The starting design was a 69-residue helical minibinder that rested mainly on its first helix, laid across the surface of an NADH pyrophosphatase.

Target sequence: MKKIDDLKAGVAVIILNKENQVLLQKRADVGLWGIPSGHVEIGETVSEAVIREVKEETNLDVRIEKLIGVYSDPDSQVFKYPNGKAVHFITTCFLAEITGGELTCNSDESLEIKFFDPDNLPADLLTMHPQWLEDALSKKETAFIR

Starting design: SRPPDELTPEEEALADRIAWFVQEIARHAGESGESPWAYFRRVMKNGPNAGLSDAQLQRIFNRIWAVLQ

A model of the two together, with the target as the first chain:
């Protein structure tokens, strides 16, 4: 097994509107849809990171409703880079409710930000994110540990 | 000018920015049976990088795919 060079904390957030539609962002780098996510910065709690990332990416204000799960499996959370570095992310995923703001695509990292019906998700969705969506929609009371 | 298989600075920057995508390519190939190259090419041609030639895409794919090997 190759050496892992670094360990980073990440957050991901599933945001539902009052119609139970999920917010997705279309990535500027490859044009695939995914849920809002980002790094936890030094000195931040995971709650602060969620609120900051959502505001930066979407201009929405949110309140965390629950912890959906922690996703740390090296099979899906280790990213290798051409410089030879391997980074293992431990990502905490939350369900959040919109409390204010007006949806805008504020980030150079997104081409588009849009709500989708969970029964009619875009075909060009990142495949790792459907698991996190399924977990969020499962109505399980306790968080997933993956 | 440059050797045929050498990435330009712009191609290297893109490869660095999308290196993470190699994990998604591998996952999709395992689930669907579509070849890693075919999927990569299709995604890139249907997204913001559609202007890149097949030769450019092949060089970028080879660079990021090697990361998994």
């Amino acid at each position: 097994m190759k050496k892992i060079d670094d360990l980073k904390a990440g957050v991901a957030v599933i945001i539902l509107n009052k119609e139970n539609q999920v917010l997705l962002q279309k990535r500027a780098d490859v044009g695939l849809w995914g849920i809002p996510s980002g790094h936890v910065e030094i000195g931040e709690t995971v709650s602060e990171a969620v609120i900051r990332e959502v505001k930066e990416e979407t201009n929405l204000d949110v309140r965390i409703e629950k912890l959906i799960g922690v996703y740390s499996d090296p099979d899906s959370q280790v990213f290798k880079y051409p410089n030879g570095k391997a980074v293992h992310f431990i990502t905490t995923c939350f369900l959040a409710e919109i409390t204010g703001g007006e949806l805008t695509c504020n980030s150079d990292e997104s081409l588009e930000i849009k709500f989708f019906d969970p029964d009619n998700l875009p075909a060009d969705l990142l495949t790792m994110h459907p698991q996190w969506l399924e977990d969020a929609l499962s109505k399980k009371e306790t968080a997933f540990i993956r | 000018s440059r050797p045929p298989d050498e990435l330009t600075p712009e191609e290297e920057a893109l490869a660095d920015r999308i290196a993470w995508f190699v994990q998604e390519i591998a996952r999709h190939a395992g689930e669907s049976g579509e070849s890693p190259w075919a999927y990569f090419r299709r995604v890139m041609k249907n997204g913001p990088n559609a202007g890149l030639s097949d030769a450019q895409l092949q060089r970028i794919f080879n660079r990021i795919w090697a990361v998994l090997q």

On that helix, Trp20 sat among the target's Arg27, Asp29, Val30, Phe79 and Leu126, Phe21 lay against target Val30 and Leu32, and Glu24 hydrogen-bonded to target Thr127. The binder's second helix and the following loop also reached Val30, while its third helix leaned on the target's Lys80, Tyr81 and Pro82. All structures and outcomes here were computed, and none was measured.

Trial 1, Gln23→Asn on the first helix, left predicted affinity essentially unchanged. The shorter amide still lay against target Phe79, and its hydrogen bond moved from the backbone of target Val78 to that of Lys80. Trading one backbone partner for another may have been an even exchange. The parent sequence kept Gln23.

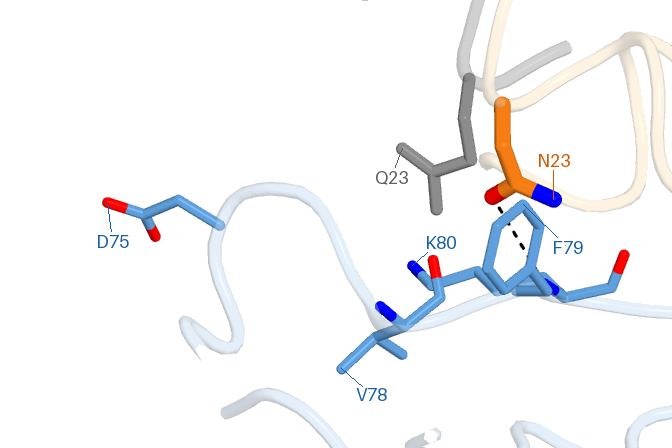
Gln23→Asn beside target Val78, Phe79 and Lys80, with the old side chain gray, the new one orange and the target's residues blue. These views use one predicted model apiece and draw its polar contacts as dashes; some don't hold up in repeat predictions, and the text doesn't count them.

Trial 2 made Arg27→Tyr, a turn further along, for a predicted gain. Arginine had touched target Thr127 and Met128; tyrosine kept both and reached Ser76, while binder His28 and Glu31 settled against Thr127. A rigid aromatic ring plausibly suited this uncharged patch better than a flexible cation. Tyr27 joined the parent sequence.

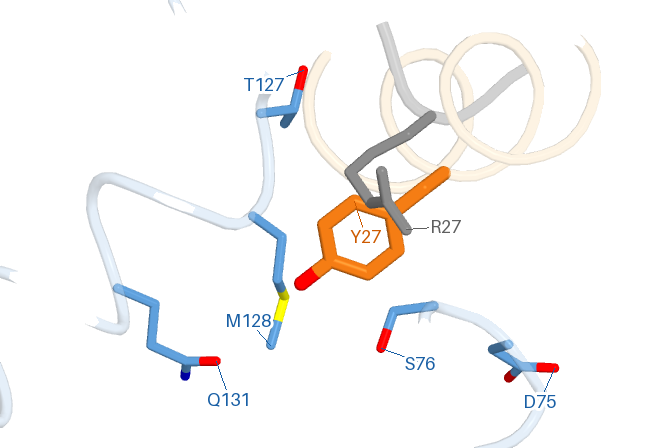
Arg27→Tyr with target Ser76, Thr127 and Met128.

Trial 3 combined Arg17→Gln, Gln23→Met and Tyr39→Pro, and predicted affinity fell sharply. No reliable binding arrangement emerged. Binder Arg17 and Tyr39 had only grazed the target, while Gln23 had rested on target Val78. Proline may have disrupted the second helix, though its effect was not isolated. The mutations were dropped.

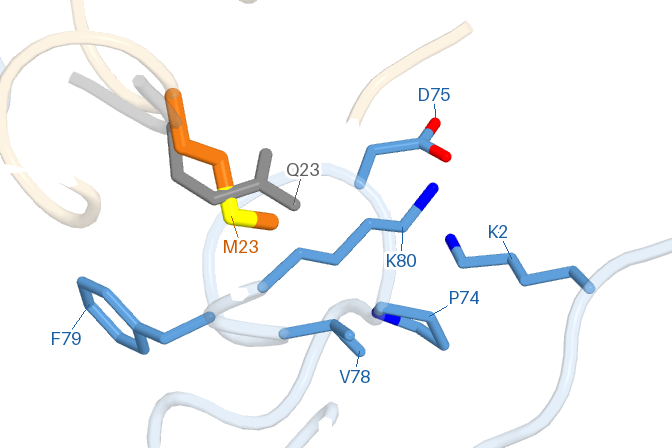
Gln23→Met near target Val78, Phe79 and Lys80.

In trial 4, Phe21→Leu, Gly51→Lys and Val67→Ala gave a large predicted loss and were discarded. The binder could not be placed with confidence. Its Phe21 had covered target Val30 and Leu32, Val67 had touched target Lys80, and Gly51 lay in a loop without a regular partner. Less hydrophobic cover or a less flexible loop could each have mattered.

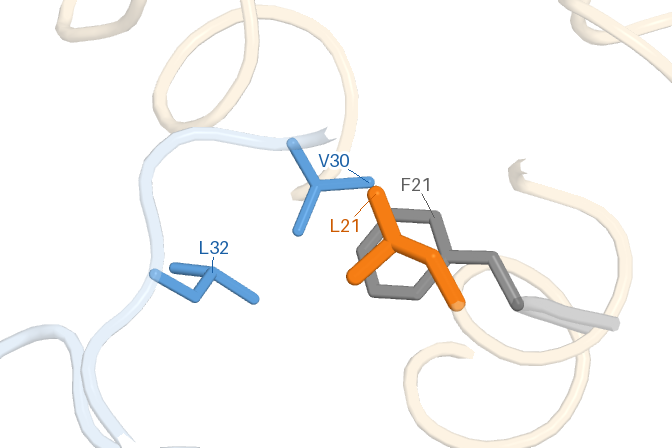
Phe21→Leu next to target Val30 and Leu32.

Trial 5 paired Val22→Phe with His28→Asn, both on the first helix, and was predicted to destabilize the complex severely. Its position on the target became uncertain. Binder His28 had leaned on target Thr127, whereas Val22 had no consistent target contact, so a bulky ring there might have crowded the binder's own fold. Neither mutation was kept.

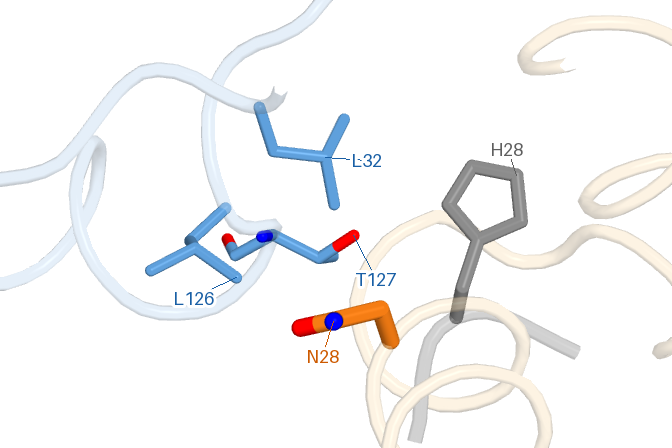
His28→Asn, overlaid on the earlier design's pose, near target Leu126 and Thr127.

With Ile18→Thr, Ala19→Asp and Phe21→Leu in trial 6, predicted affinity dropped steeply, and the parent sequence stood. Again the docking was unresolved. Binder Ile18 and Phe21 had both covered target Val30, and Ala19 had brushed Lys80. Making this helix face less hydrophobic may have been costly, but the blame cannot be assigned to one mutation.

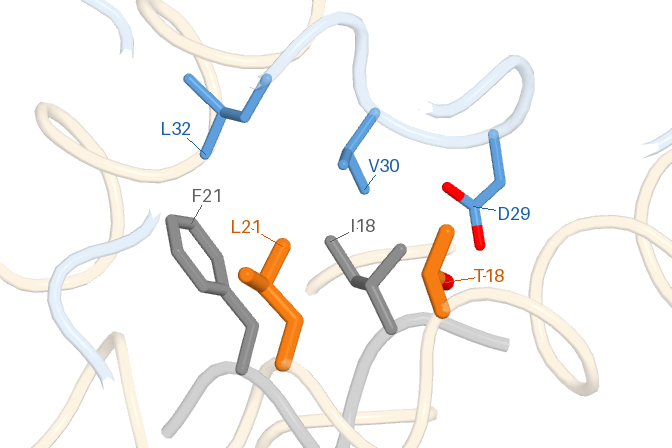
Phe21→Leu and Ile18→Thr around target Asp29, Val30 and Leu32.

Trial 7 tested Asp16→Met alone, a large predicted loss that was not carried forward. The aspartate, on the first helix, had only skimmed target Pro82. So faint a contact does not explain why the variant lacked a dependable binding position.

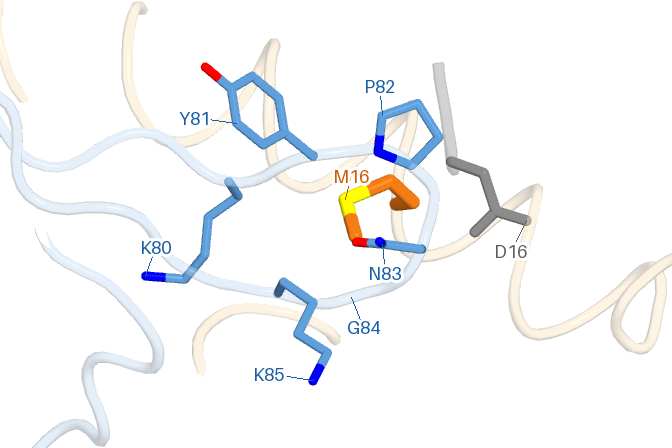
Asp16→Met, superimposed on the earlier design's pose, near target Tyr81, Pro82 and Asn83.

Trial 8 brought Gln23→Asn together with Leu68→Tyr and was predicted to stabilize the complex. Binder Gln23 had rested on target Val78; asparagine instead lay against Phe79 and hydrogen-bonded to the Lys80 backbone. At the end of the third helix, Tyr68 met target Lys2, as leucine had. Asn23 had been neutral earlier, hinting at a role for tyrosine or the pairing, but that was in a different background. Both entered the parent sequence.

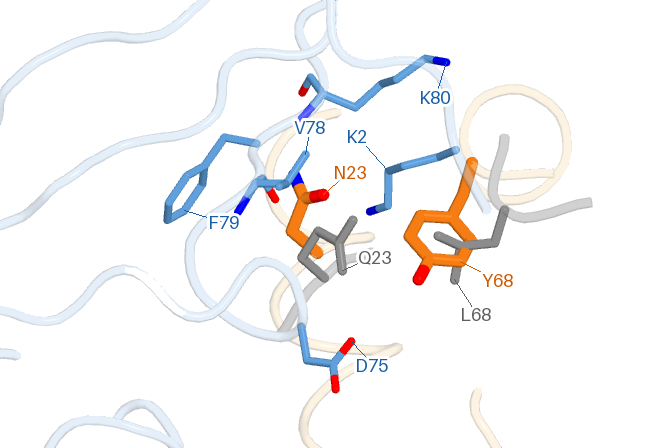
Gln23→Asn and Leu68→Tyr with target Lys2, Phe79 and Lys80.

Trial 9 applied Asp16→Met to this updated parent sequence, and predicted affinity plunged. As before, aspartate had made only glancing contact with target Pro82, and the methionine variant could not be reliably placed. Asp16 stayed.

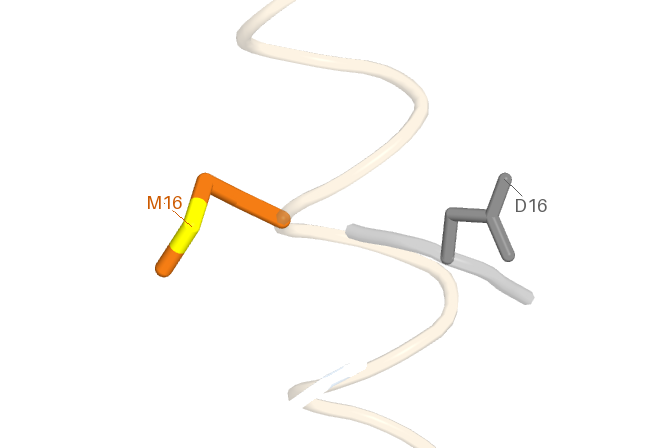
Asp16→Met laid onto the earlier design's pose, with no target residue close enough to draw.

Trial 10 introduced Ala19→Glu, Asn23→Phe and Met44→Trp, for a heavy predicted loss. No convincing arrangement remained. Binder Ala19 had sat against target Pro82, and Met44, on the second helix, had grazed Val30. Phenylalanine's side chain could not reproduce Asn23's hydrogen bond to the target's Lys80 backbone, and all three replacements added bulk, so crowding was another possible cause. None was retained.

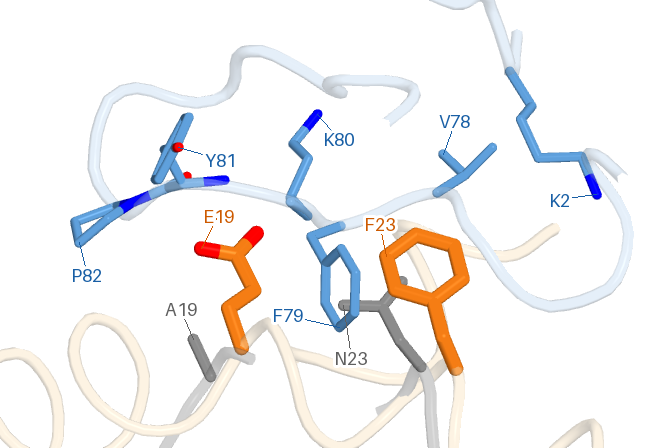
Asn23→Phe and Ala19→Glu along target Phe79, Lys80, Tyr81 and Pro82.

In trial 11, Glu24→Asp on the first helix lowered predicted affinity. The shorter acid preserved the contacts with target Leu126 and Thr127, including hydrogen bonds to Thr127. Elsewhere, binder Glu31 lost Thr127, Tyr39 gained a hydrogen bond to it, and Val67 picked up target Tyr81 and Pro82. These shifts offer no clear reason for the loss. The parent sequence kept Glu24.

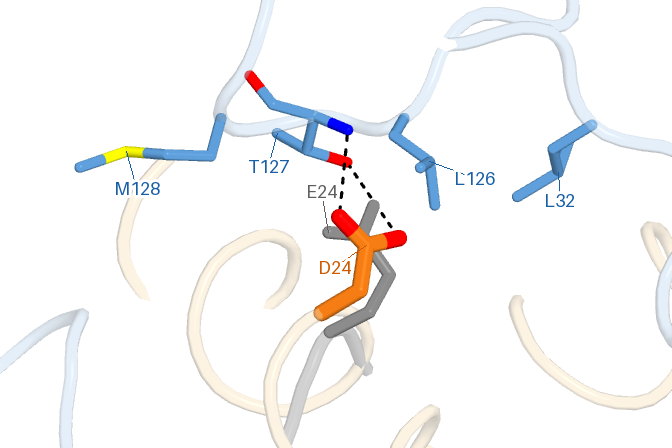
Glu24→Asp beside target Leu126, Thr127 and Met128.

Trial 12, Pro48→Phe in the binder's loop, produced a predicted loss and was set aside. Proline had touched target Val30 and Leu111, but phenylalanine held only Leu111, although binder Val43 regained Val30. Proline's compact ring probably fitted better and may also have steadied the loop.

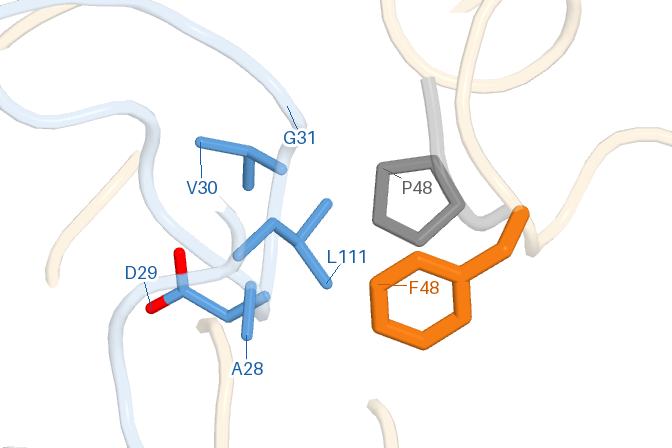
Pro48→Phe near target Val30 and Leu111.

Trial 13 combined Glu24→Asp, Arg63→Ala and Val67→Ala, and predicted affinity rose. Binder Asp24 kept its bonds to target Thr127 and added one to the Met128 backbone. On the third helix, Ala63 brushed target Pro82 where arginine had lacked a steady partner, and position 67 shifted from target Lys80 to Tyr81 and Pro82. Binder Trp20 also gained target Phe79, and Phe21 gained Leu126. Since Asp24 alone had been unfavorable, the smaller third-helix side chains may have let the binder settle into a position that suited it. All three joined the parent sequence.

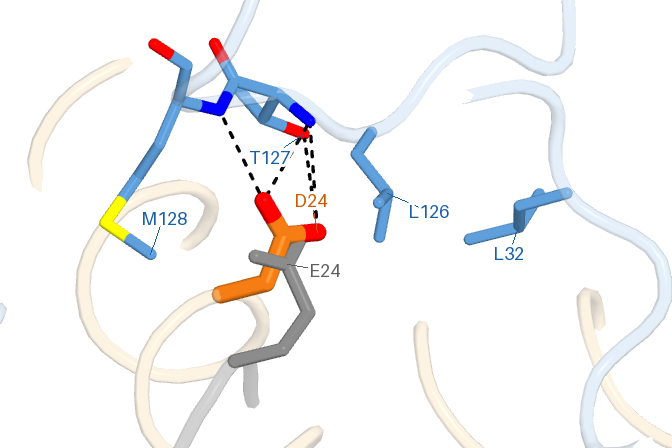
Glu24→Asp with target Leu126, Thr127 and Met128.

Trial 14 returned to Asp16→Met by itself, which was predicted to destabilize the complex greatly. Aspartate now lay lightly against target Tyr81, Pro82 and Asn83, yet the methionine variant had no trustworthy placement. The contacts left this unexplained, and the parent sequence was unchanged.

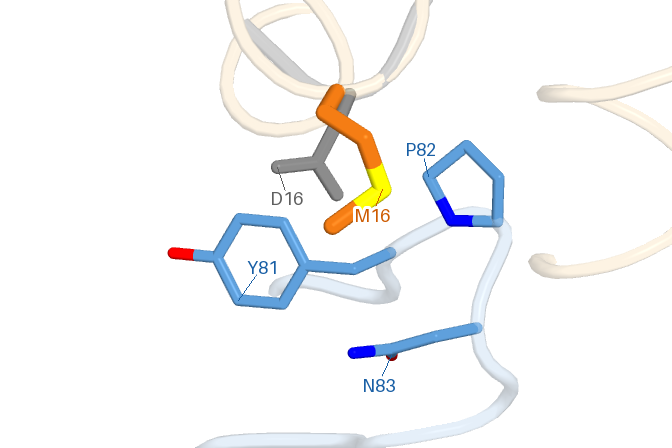
Asp16→Met by target Tyr81, Pro82 and Asn83.

Trial 15 made Ala19→Arg, Asn49→Gln and Ile64→Val, a large predicted loss. Binder Ala19 had nestled against target Tyr81, whereas arginine only skimmed that region. In the loop, Gln49 preserved the hydrogen bond to the target's Asp29 backbone, while Val64 gave up a faint touch on Pro82. Binder Asn23 lost a bond to the target's Ser76 backbone, and Ala67 lost Tyr81 and Pro82. The long arginine may have pushed this side of the interface apart. The set was rejected.

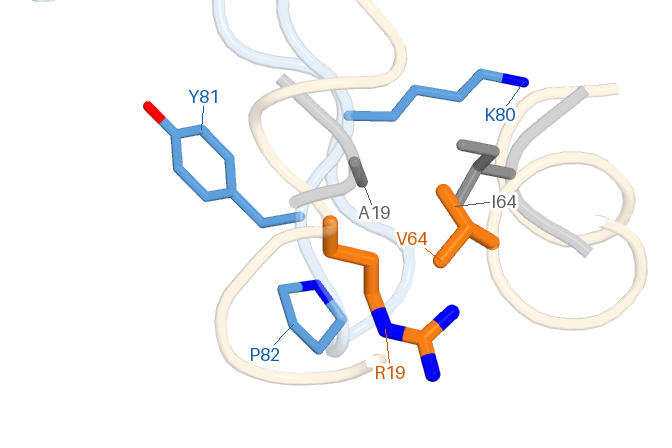
Ala19→Arg and Ile64→Val near target Lys80, Tyr81 and Pro82.

Trial 16 joined Asp16→Met with Val22→Ala and Asn49→His, giving a predicted gain. Binder Met16 now lay firmly against target Tyr81, Pro82 and Asn83, which aspartate had merely brushed. His49 maintained the bond to the target's Asp29 backbone, and Ala22, like valine, had no steady target partner. Binder Arg17 gained Asp29, while Asp24 lost its bond to the Thr127 side chain. Methionine alone had failed in this same parent sequence, so the gain evidently depended on one or both companions, perhaps through Ala22 easing the helix's position. All three were kept.

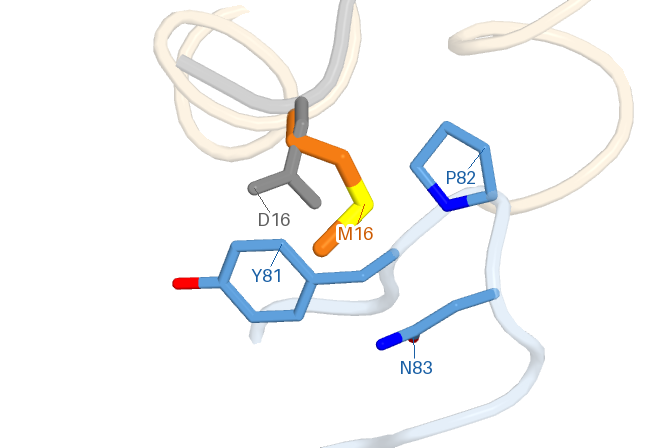
Asp16→Met with target Tyr81, Pro82 and Asn83.

That design was the best overall, with a confidently modelled interface and predicted affinity far above the start.

Final design: SRPPDELTPEEEALAMRIAWFANDIAYHAGESGESPWAYFRRVMKNGPHAGLSDAQLQRIFNAIWAAYQ

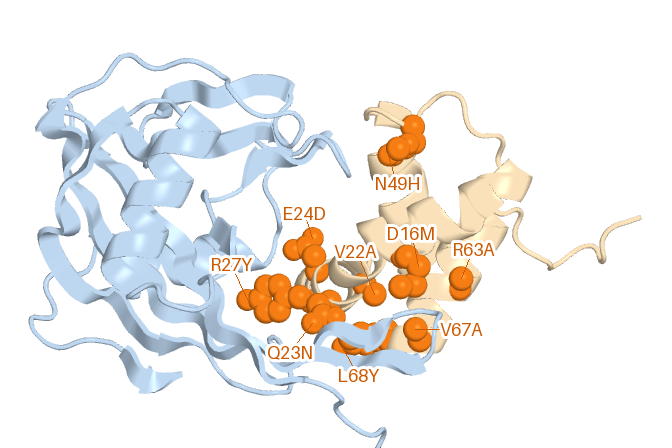
The whole final complex, with the target pale blue, the binder pale orange and side chains that differ from the start as orange spheres.

For this target, the predictions favor a hydrophobic center on the binder's first helix: Ile18, Trp20 and Phe21 over target Val30, with the two rings extending to Leu32, Phe79 and Leu126. Trp20 was never varied, and Phe21 was replaced only alongside other mutations. Beside that center, they favor an amide at binder position 23 and an acid at 24 that can hydrogen-bond to the target's backbone, plus an aromatic Tyr27 against target Thr127 and Met128. In the binder's loop, the favored design kept proline at 48 and a hydrogen-bonding residue at 49 facing target Asp29.

Around target Tyr81 and Pro82, the predictions lean toward small side chains, with alanine at binder positions 19, 63 and 67. They argue against phenylalanine at 48 and, less directly, against charged residues at 19, large nonpolar ones at 22 or 23, and a smaller side chain at 21. Met16 and Asp24 were favored only in combination, so neither should be copied without the mutations that accompanied it.